Scientist: The target is a bacterial protein annotated as "polyketide cyclase / dehydrase and lipid transport".

Target sequence: MKNIRDANIGRFSIFGADKKVALKFGVATLGLSLTIALGSEFVRAQPAASSKVVSAGHTKGAGSKVVVKEILVGKLKYVVGELRMPIAPAKVWDKISDYENATAIFANLKKCEVKSAQGSTKLVRQVVKPGYFPFTFDYTVKISENPVSGMSWTRVSGSLREFKGFWKIVPVNASGQEVALDEAVESLVSYGVHMDAGILIPGWLLEKSLKSYMPEVLNSLSAALEVKPRAR

Starting binder: MDYDEFNSVNSREGLERVYRLIERSYEAIKREYRAVVEALEDADDDDREALENEKEKLEIWLEIFELWLEYTEELIRRFR

Folding the sequences together gives this model.
Amino acid sequence: MKNIRDANIGRFSIFGADKKVALKFGVATLGLSLTIALGSEFVRAQPAASSKVVSAGHTKGAGSKVVVKEILVGKLKYVVGELRMPIAPAKVWDKISDYENATAIFANLKKCEVKSAQGSTKLVRQVVKPGYFPFTFDYTVKISENPVSGMSWTRVSGSLREFKGFWKIVPVNASGQEVALDEAVESLVSYGVHMDAGILIPGWLLEKSLKSYMPEVLNSLSAALEVKPRAR
Amino acid sequence: MDYDEFNSVNSREGLERVYRLIERSYEAIKREYRAVVEALEDADDDDREALENEKEKLEIWLEIFELWLEYTEELIRRFR
């Protein structure tokens, strides 16, 4: 399967419906960015006493336990990473909703600034340098929060053409079955993104990049929560 | 470079500059890949799994950038 897409944006071929993503305060650090940063630090640290993977705090996991998939939400294709974490949903929520400290969690996020807050809605500006990619994003998203359960967002201004995304936190028991929130000792955490980056980064390329990024996002979160993720 | 500046390129000369920027990043990924492969030759058992995972990740990124360079080259060919 080859890229038939080319400079003539109207000509597509395979990807009319395929979209991709990159976003968010987690996303804005974007797997692309996180991957490149980790790679660079990895190379530099590995020859000696590499702590690049570990000290970067965003790659380590016991192998990849993140499930990566694509789903349709309406007409939009999202790339989704999913990871089960042995930690209560409220603690996951506290971490993902701590926007002003997100730069400490996600390596390539240079700025994450709450510009306004009203009820369950926040406007958040993010500046991201995608690691291997030769550019910087600067955009604002409107986030709708549903505390402890998750959040969703849409880009309202700045870089890229379309960005939408979500975090979803499902309360589960030790067997991985969904339970009521007050019974949950673990969480099934999902991070999903839909994006359109214009003609220089075609949708099939973005999707492939995002699939490689999802483990980095979720493993960075689990590292920041100081937990070891579970399979499934 | 600002993404909006990157994305607004609409000339052959601009696309050629974009190609060179992507190529520079691709070369950086190749250097990291070679360093990981070299580190694996001397890896302790404790480090081996992490290095193998990093190698696999870099192989995927090499493929992504090879495809992106190919795509960009085609964009350039369509301009005059």

All structures and binding outcomes here are predictions, with no affinity measurements behind them.

What do Glu49Gln and Glu74Asp do in the binder's third helix?

Colleague: Neither glutamate has a steady target contact, and predicted binding is about the same. The replacements also find no partner, which probably explains it.

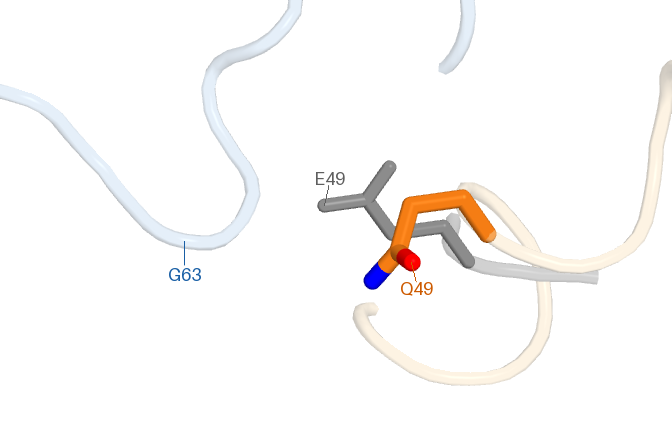
Glu49Gln with target Gly63, showing the old side chain in gray, the new in orange and the target in blue. Only one of the repeated predictions is pictured each time, with dashes for its possible hydrogen bonds; the description keeps to bonds found in a majority of the models.

Scientist: What about Tyr3His in the first helix, with Leu15Phe in the second?

Colleague: Tyr3 lies against target Phe135, Phe137, Ser159, Leu160 and Ala197 and hydrogen-bonds to the backbone of Thr136 and Ala197, while Leu15 grazes target Leu200. This design is expected to be a comparable binder. His3 loses Phe135 but adds a bond to Leu160's backbone, and Phe15 rests on Leu200, so gains may offset losses.

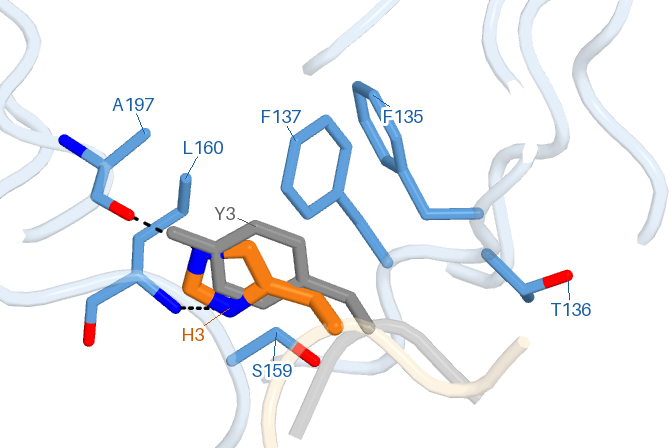
Tyr3His among target Phe135, Phe137, Leu160 and Ala197.

Scientist: And Asn7Phe in the first helix, with Trp68Leu in the third?

Colleague: Asn7 brushes the target loop around Gly198. Trp68 nestles among target Phe133, Pro134, Phe135, Ile201 and Leu205 and hydrogen-bonds to Leu200's backbone. A weaker binder is expected. Phe7 meets target Ala197 and Gly198, but Leu68 keeps only Phe133 and Leu205. Losing the ring and its hydrogen bond is the likely cause, though neither substitution is isolated.

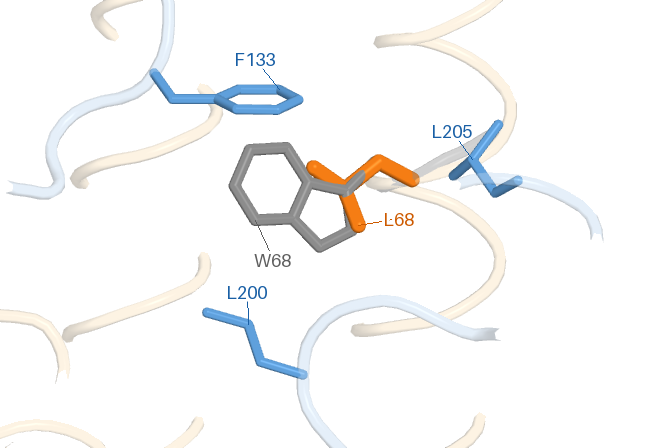
Trp68Leu with target Phe133, Leu200 and Leu205.

Scientist: How do Asp2Glu and Asp4Glu fare, near the binder's N-terminus?

Colleague: Asp2 skims target Phe135 and Thr136, and Asp4 skims Ser159. Expected binding is essentially unchanged. Glu4 reaches Ser159's backbone with a hydrogen bond, perhaps worth little on a flexible side chain.

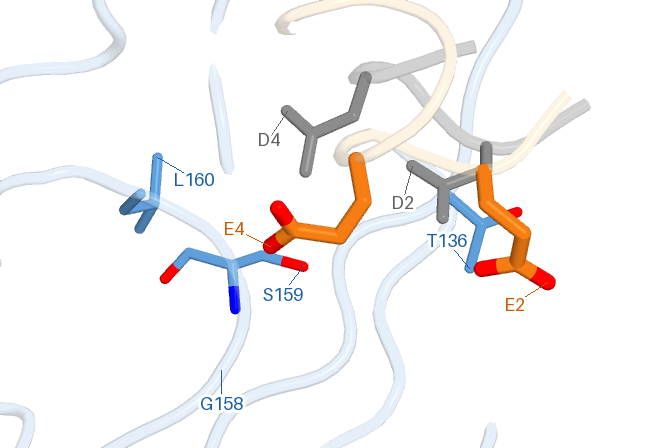
Asp2Glu and Asp4Glu with target Thr136 and Ser159.

Scientist: What happens with Leu15Ile and, in the third helix, Glu63Asp?

Colleague: Leu15 grazes target Leu200, and Glu63 forms a salt bridge with target Lys208. The prediction is a binder of similar strength. Both contacts go, leaving the shorter Asp63 brushing target Arg5, while binder Arg34 meets target Ile9. The bridge seems dispensable.

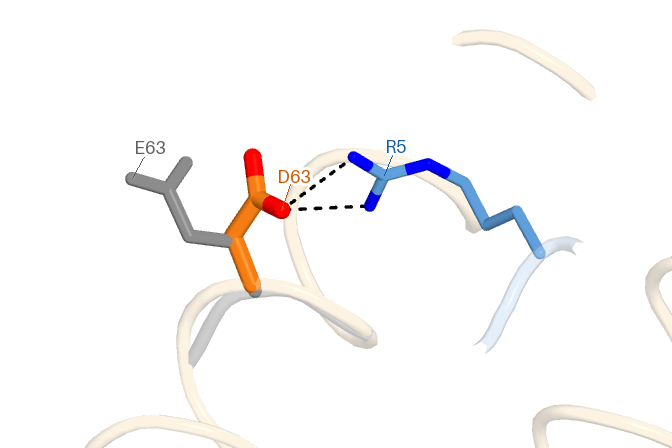
Glu63Asp with target Arg5.

Scientist: What about Asp4Ala with Trp68Asp?

Colleague: Asp4 only skims target Ser159, whereas Trp68 fills the hydrophobic patch between target Phe133 and Leu205. This is expected to be a weaker binder. Ala4 still skims Ser159, but Asp68 retains only Leu205 and loses the backbone hydrogen bond. A short, charged side chain probably suits these oily surroundings poorly.

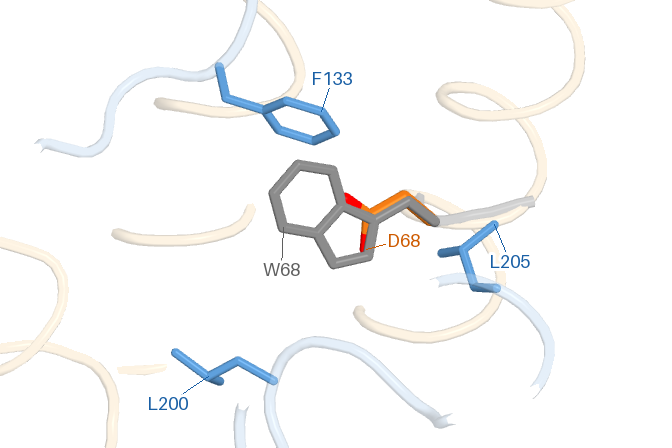
Trp68Asp with target Phe133, Leu200 and Leu205.

Scientist: And Ser25His in the second helix, with Ile60Asp in the third?

Colleague: Ser25 hydrogen-bonds to the backbone of target Tyr132, and Ile60 lightly touches target Ser212. The design is expected to be a stronger binder and becomes the best design so far, so both substitutions carry forward. His25 leans on target Pro134, and binder Asp60 forms a salt bridge with target Lys60. Either the ring against proline or the charge pairing could be responsible.

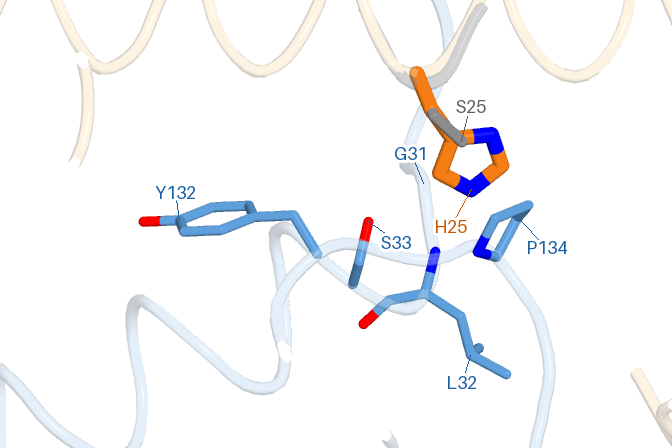
Ser25His with target Leu32, Tyr132 and Pro134.

Scientist: From there, what do Tyr19Met in the second helix and Glu54Phe in the third do?

Colleague: Tyr19 has no steady partner, and Glu54 grazes target Tyr132. Predicted binding stays level with the best design so far. Met19 stays free, while Phe54 meets target Leu34 and Ala45, outside the main site, where extra contact apparently adds little.

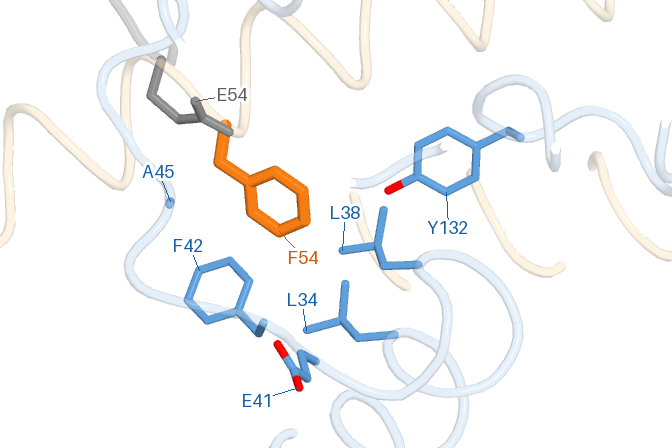
Glu54Phe with target Leu34, Ala45 and Tyr132.

Scientist: How about Glu32Phe in the second helix and Glu73Ser in the third?

Colleague: Glu32 touches and hydrogen-bonds to target Tyr132, while Glu73 has no lasting contact. Neither a stronger nor a weaker binder is expected. Phe32 trades Tyr132 for target Leu23 and Val27, possibly an even exchange, and Ser73 remains unengaged.

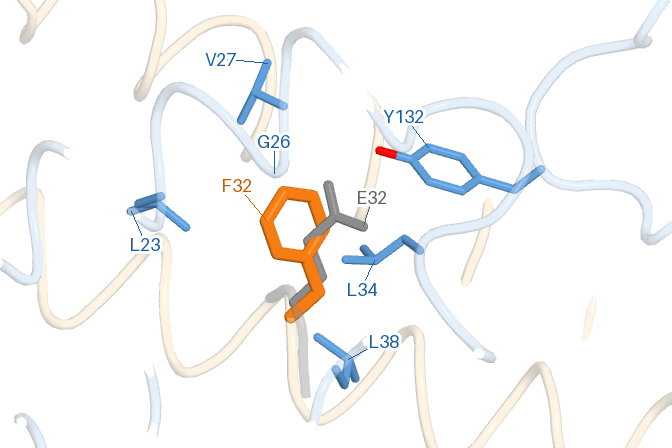
Glu32Phe with target Leu23, Val27 and Tyr132.

Scientist: And Asn53Arg with Glu66Phe, both in the third helix?

Colleague: The originals just reach target Ala62 and Ile14, respectively. Modelled binding hardly moves. Phe66 finds no partner, and Arg53 sits near the like charge of target Lys60. That could be repulsive, so the contacts don't fully explain the result.

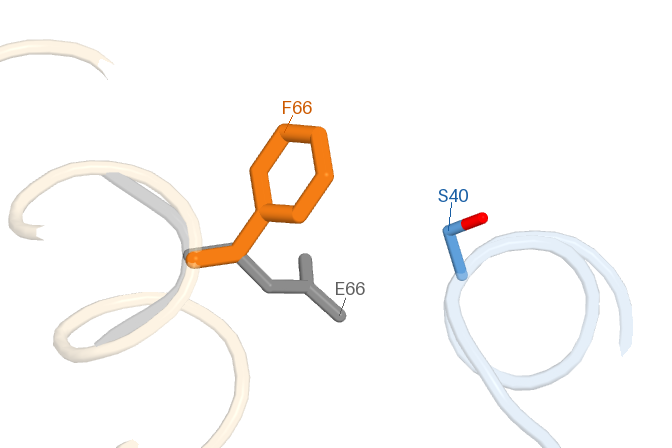
Glu66Phe with target Ser40.

Scientist: What if Glu56Phe accompanies Glu63Asp on that helix?

Colleague: Glu56 brushes target Lys60, and Glu63 pairs with target Lys208. An equivalent binder is expected. Neither replacement holds a target contact, although binder Asp60 gains a hydrogen bond to target Ser212. Again, the Lys208 bridge looks optional.

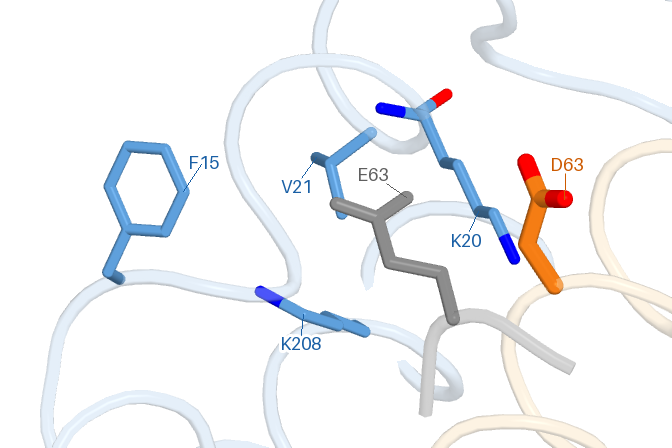
Glu63Asp with target Phe15, Lys20, Val21 and Lys208.

Scientist: What do Arg12Val in the second helix and Ala50Val in the third change?

Colleague: Neither original residue engages the target, and expected strength remains similar. The valines make no steady contact either, so these positions probably lie outside the interface.

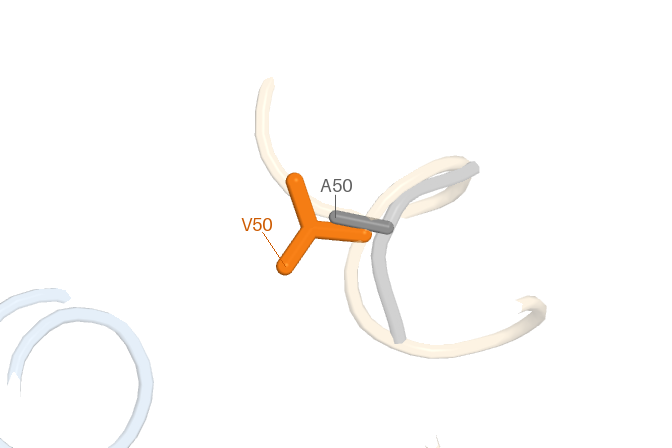
Ala50Val, with no target residue near enough to draw.

Scientist: And Tyr19Phe, with Lys55Gln in the third helix?

Colleague: Both start without a stable target partner. The design is predicted to bind about as well as the best design so far. Neither gains a contact, suggesting that the lost hydroxyl and charge matter little.

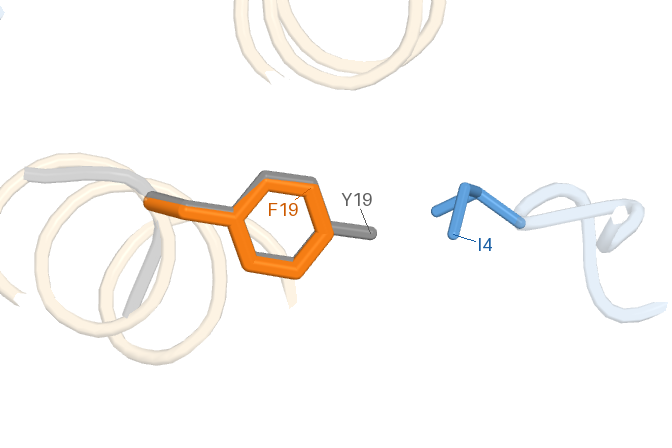
Tyr19Phe with target Ile4.

Scientist: How about Arg31Asn in the second helix and Phe65Tyr in the third?

Colleague: Arg31 has no steady contact, and Phe65 rests against target Tyr132. No real change in binding is expected. Asn31 meets target Phe12, and Tyr65 keeps Tyr132 while adding a hydrogen bond to its backbone. However, binder Met1 and Tyr3 lose their backbone bonds to target Thr136, which may cancel the gains.

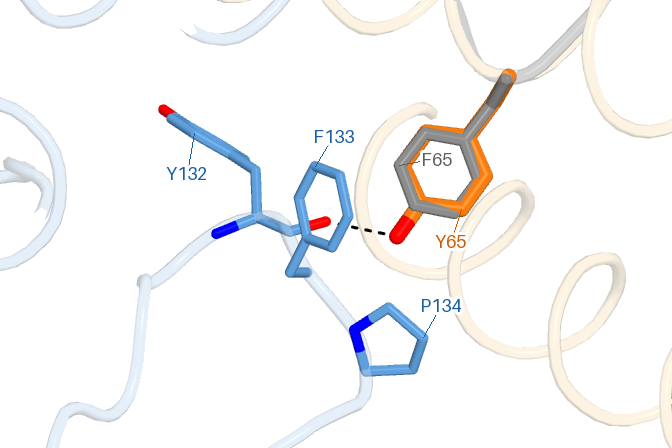
Phe65Tyr with target Tyr132, Phe133 and Pro134.

Scientist: What comes of His25Trp and Ile29Phe in the second helix?

Colleague: His25 sits on target Pro134, and Ile29 on target Tyr132. This design is expected to be a far weaker binder. Trp25 spreads across the target loop from Gly131 to Pro134, and Phe29 keeps Tyr132. Meanwhile, binder Glu32 loses its hydrogen bond to Tyr132, and binder Trp61 loses Gly131. Larger rings a helical turn apart may crowd this loop, though the contacts alone don't explain so large a drop.

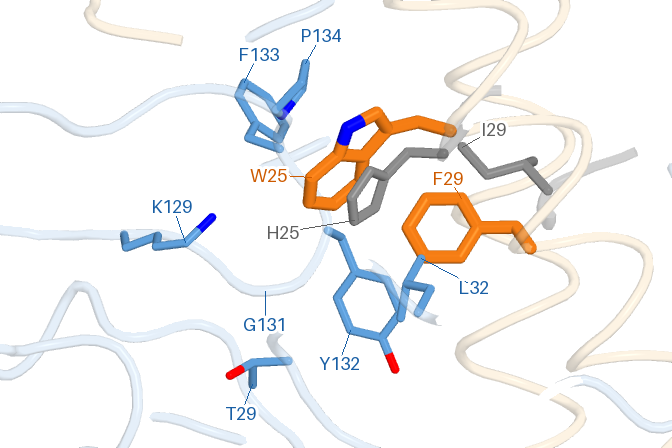
His25Trp and Ile29Phe with target Gly131, Tyr132, Phe133 and Pro134.

Scientist: And Phe65Asn with Trp68His?

Colleague: Phe65 touches target Tyr132, and Trp68 occupies the hydrophobic patch, bonded to target Leu200's backbone. A stronger binder is expected, making this the best design so far, with both substitutions kept. Asn65 hydrogen-bonds to Tyr132's backbone. His68 retains target Phe133, Phe135 and Leu205, along with the Leu200 bond. Like tryptophan, histidine offers a ring with a hydrogen-bond donor, which leucine and aspartate lack. That may be why it fits, but the gain cannot be assigned to either substitution alone.

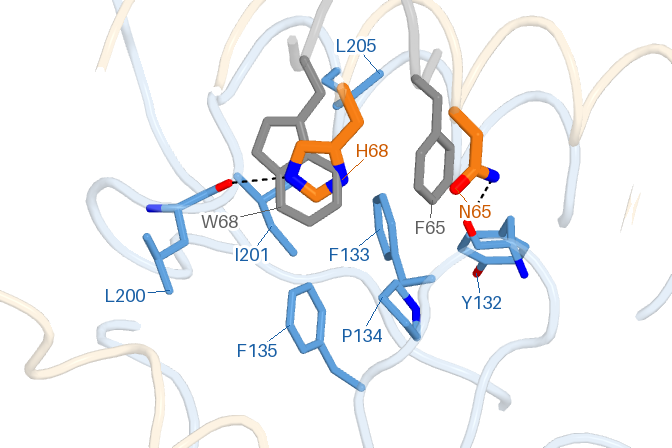
Trp68His and Phe65Asn with target Tyr132, Phe133, Phe135, Leu200 and Leu205.

Scientist: What about Leu15Ile, with Leu69Gln in the third helix?

Colleague: Leu15 grazes target Leu200, and Leu69 has no steady partner. Predicted strength is much the same, so neither substitution is kept. The replacements make no lasting contact, and binder Val18 meets target Phe135. Binder Asn65 loses its bond to target Tyr132, suggesting that bond is not essential.

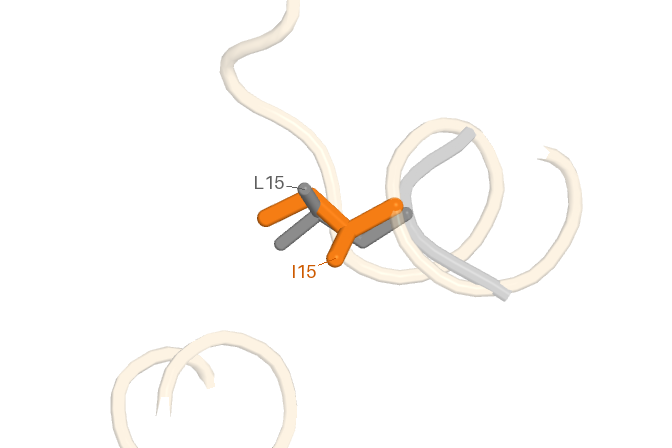
Leu15Ile, with no target residue near enough to draw.

Scientist: Which design comes out best overall?

Colleague: The one carrying Ser25His, Ile60Asp, Phe65Asn and Trp68His. It is expected to be a stronger binder than the starting design, and its interface is predicted with confidence.

Final binder: MDYDEFNSVNSREGLERVYRLIERHYEAIKREYRAVVEALEDADDDDREALENEKEKLEDWLEINELHLEYTEELIRRFR

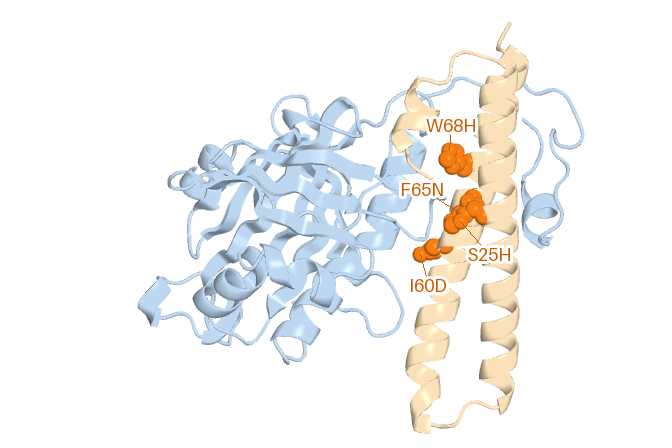
The final complex, with the target pale blue, the binder pale orange and the substituted side chains as orange spheres.

Scientist: So what does this target want from a binder?

Colleague: The predictions favor covering its hydrophobic loops, Tyr132 to Phe137 and Ala197 to Pro202, and the helix bearing Trp204 and Leu205. The binder does this with aromatic Tyr3, Phe6, Trp61 and Tyr71 and aliphatic Leu21, Ile64 and Leu67. Of those, only position 3 is varied, and it tolerates histidine.

At binder position 68, they favor a ring that can donate a hydrogen bond to target Leu200's backbone, with histidine doing best alongside asparagine at 65. They also favor a modest ring at binder position 25, against target Pro134, together with an acid at 60 facing target Lys60.

They disfavor the designs with leucine or aspartate at 68, and especially the one with bulky aromatics at both 25 and 29. Substitutions away from the interface, or added hydrophobic contacts outside the main site, bring no predicted gain.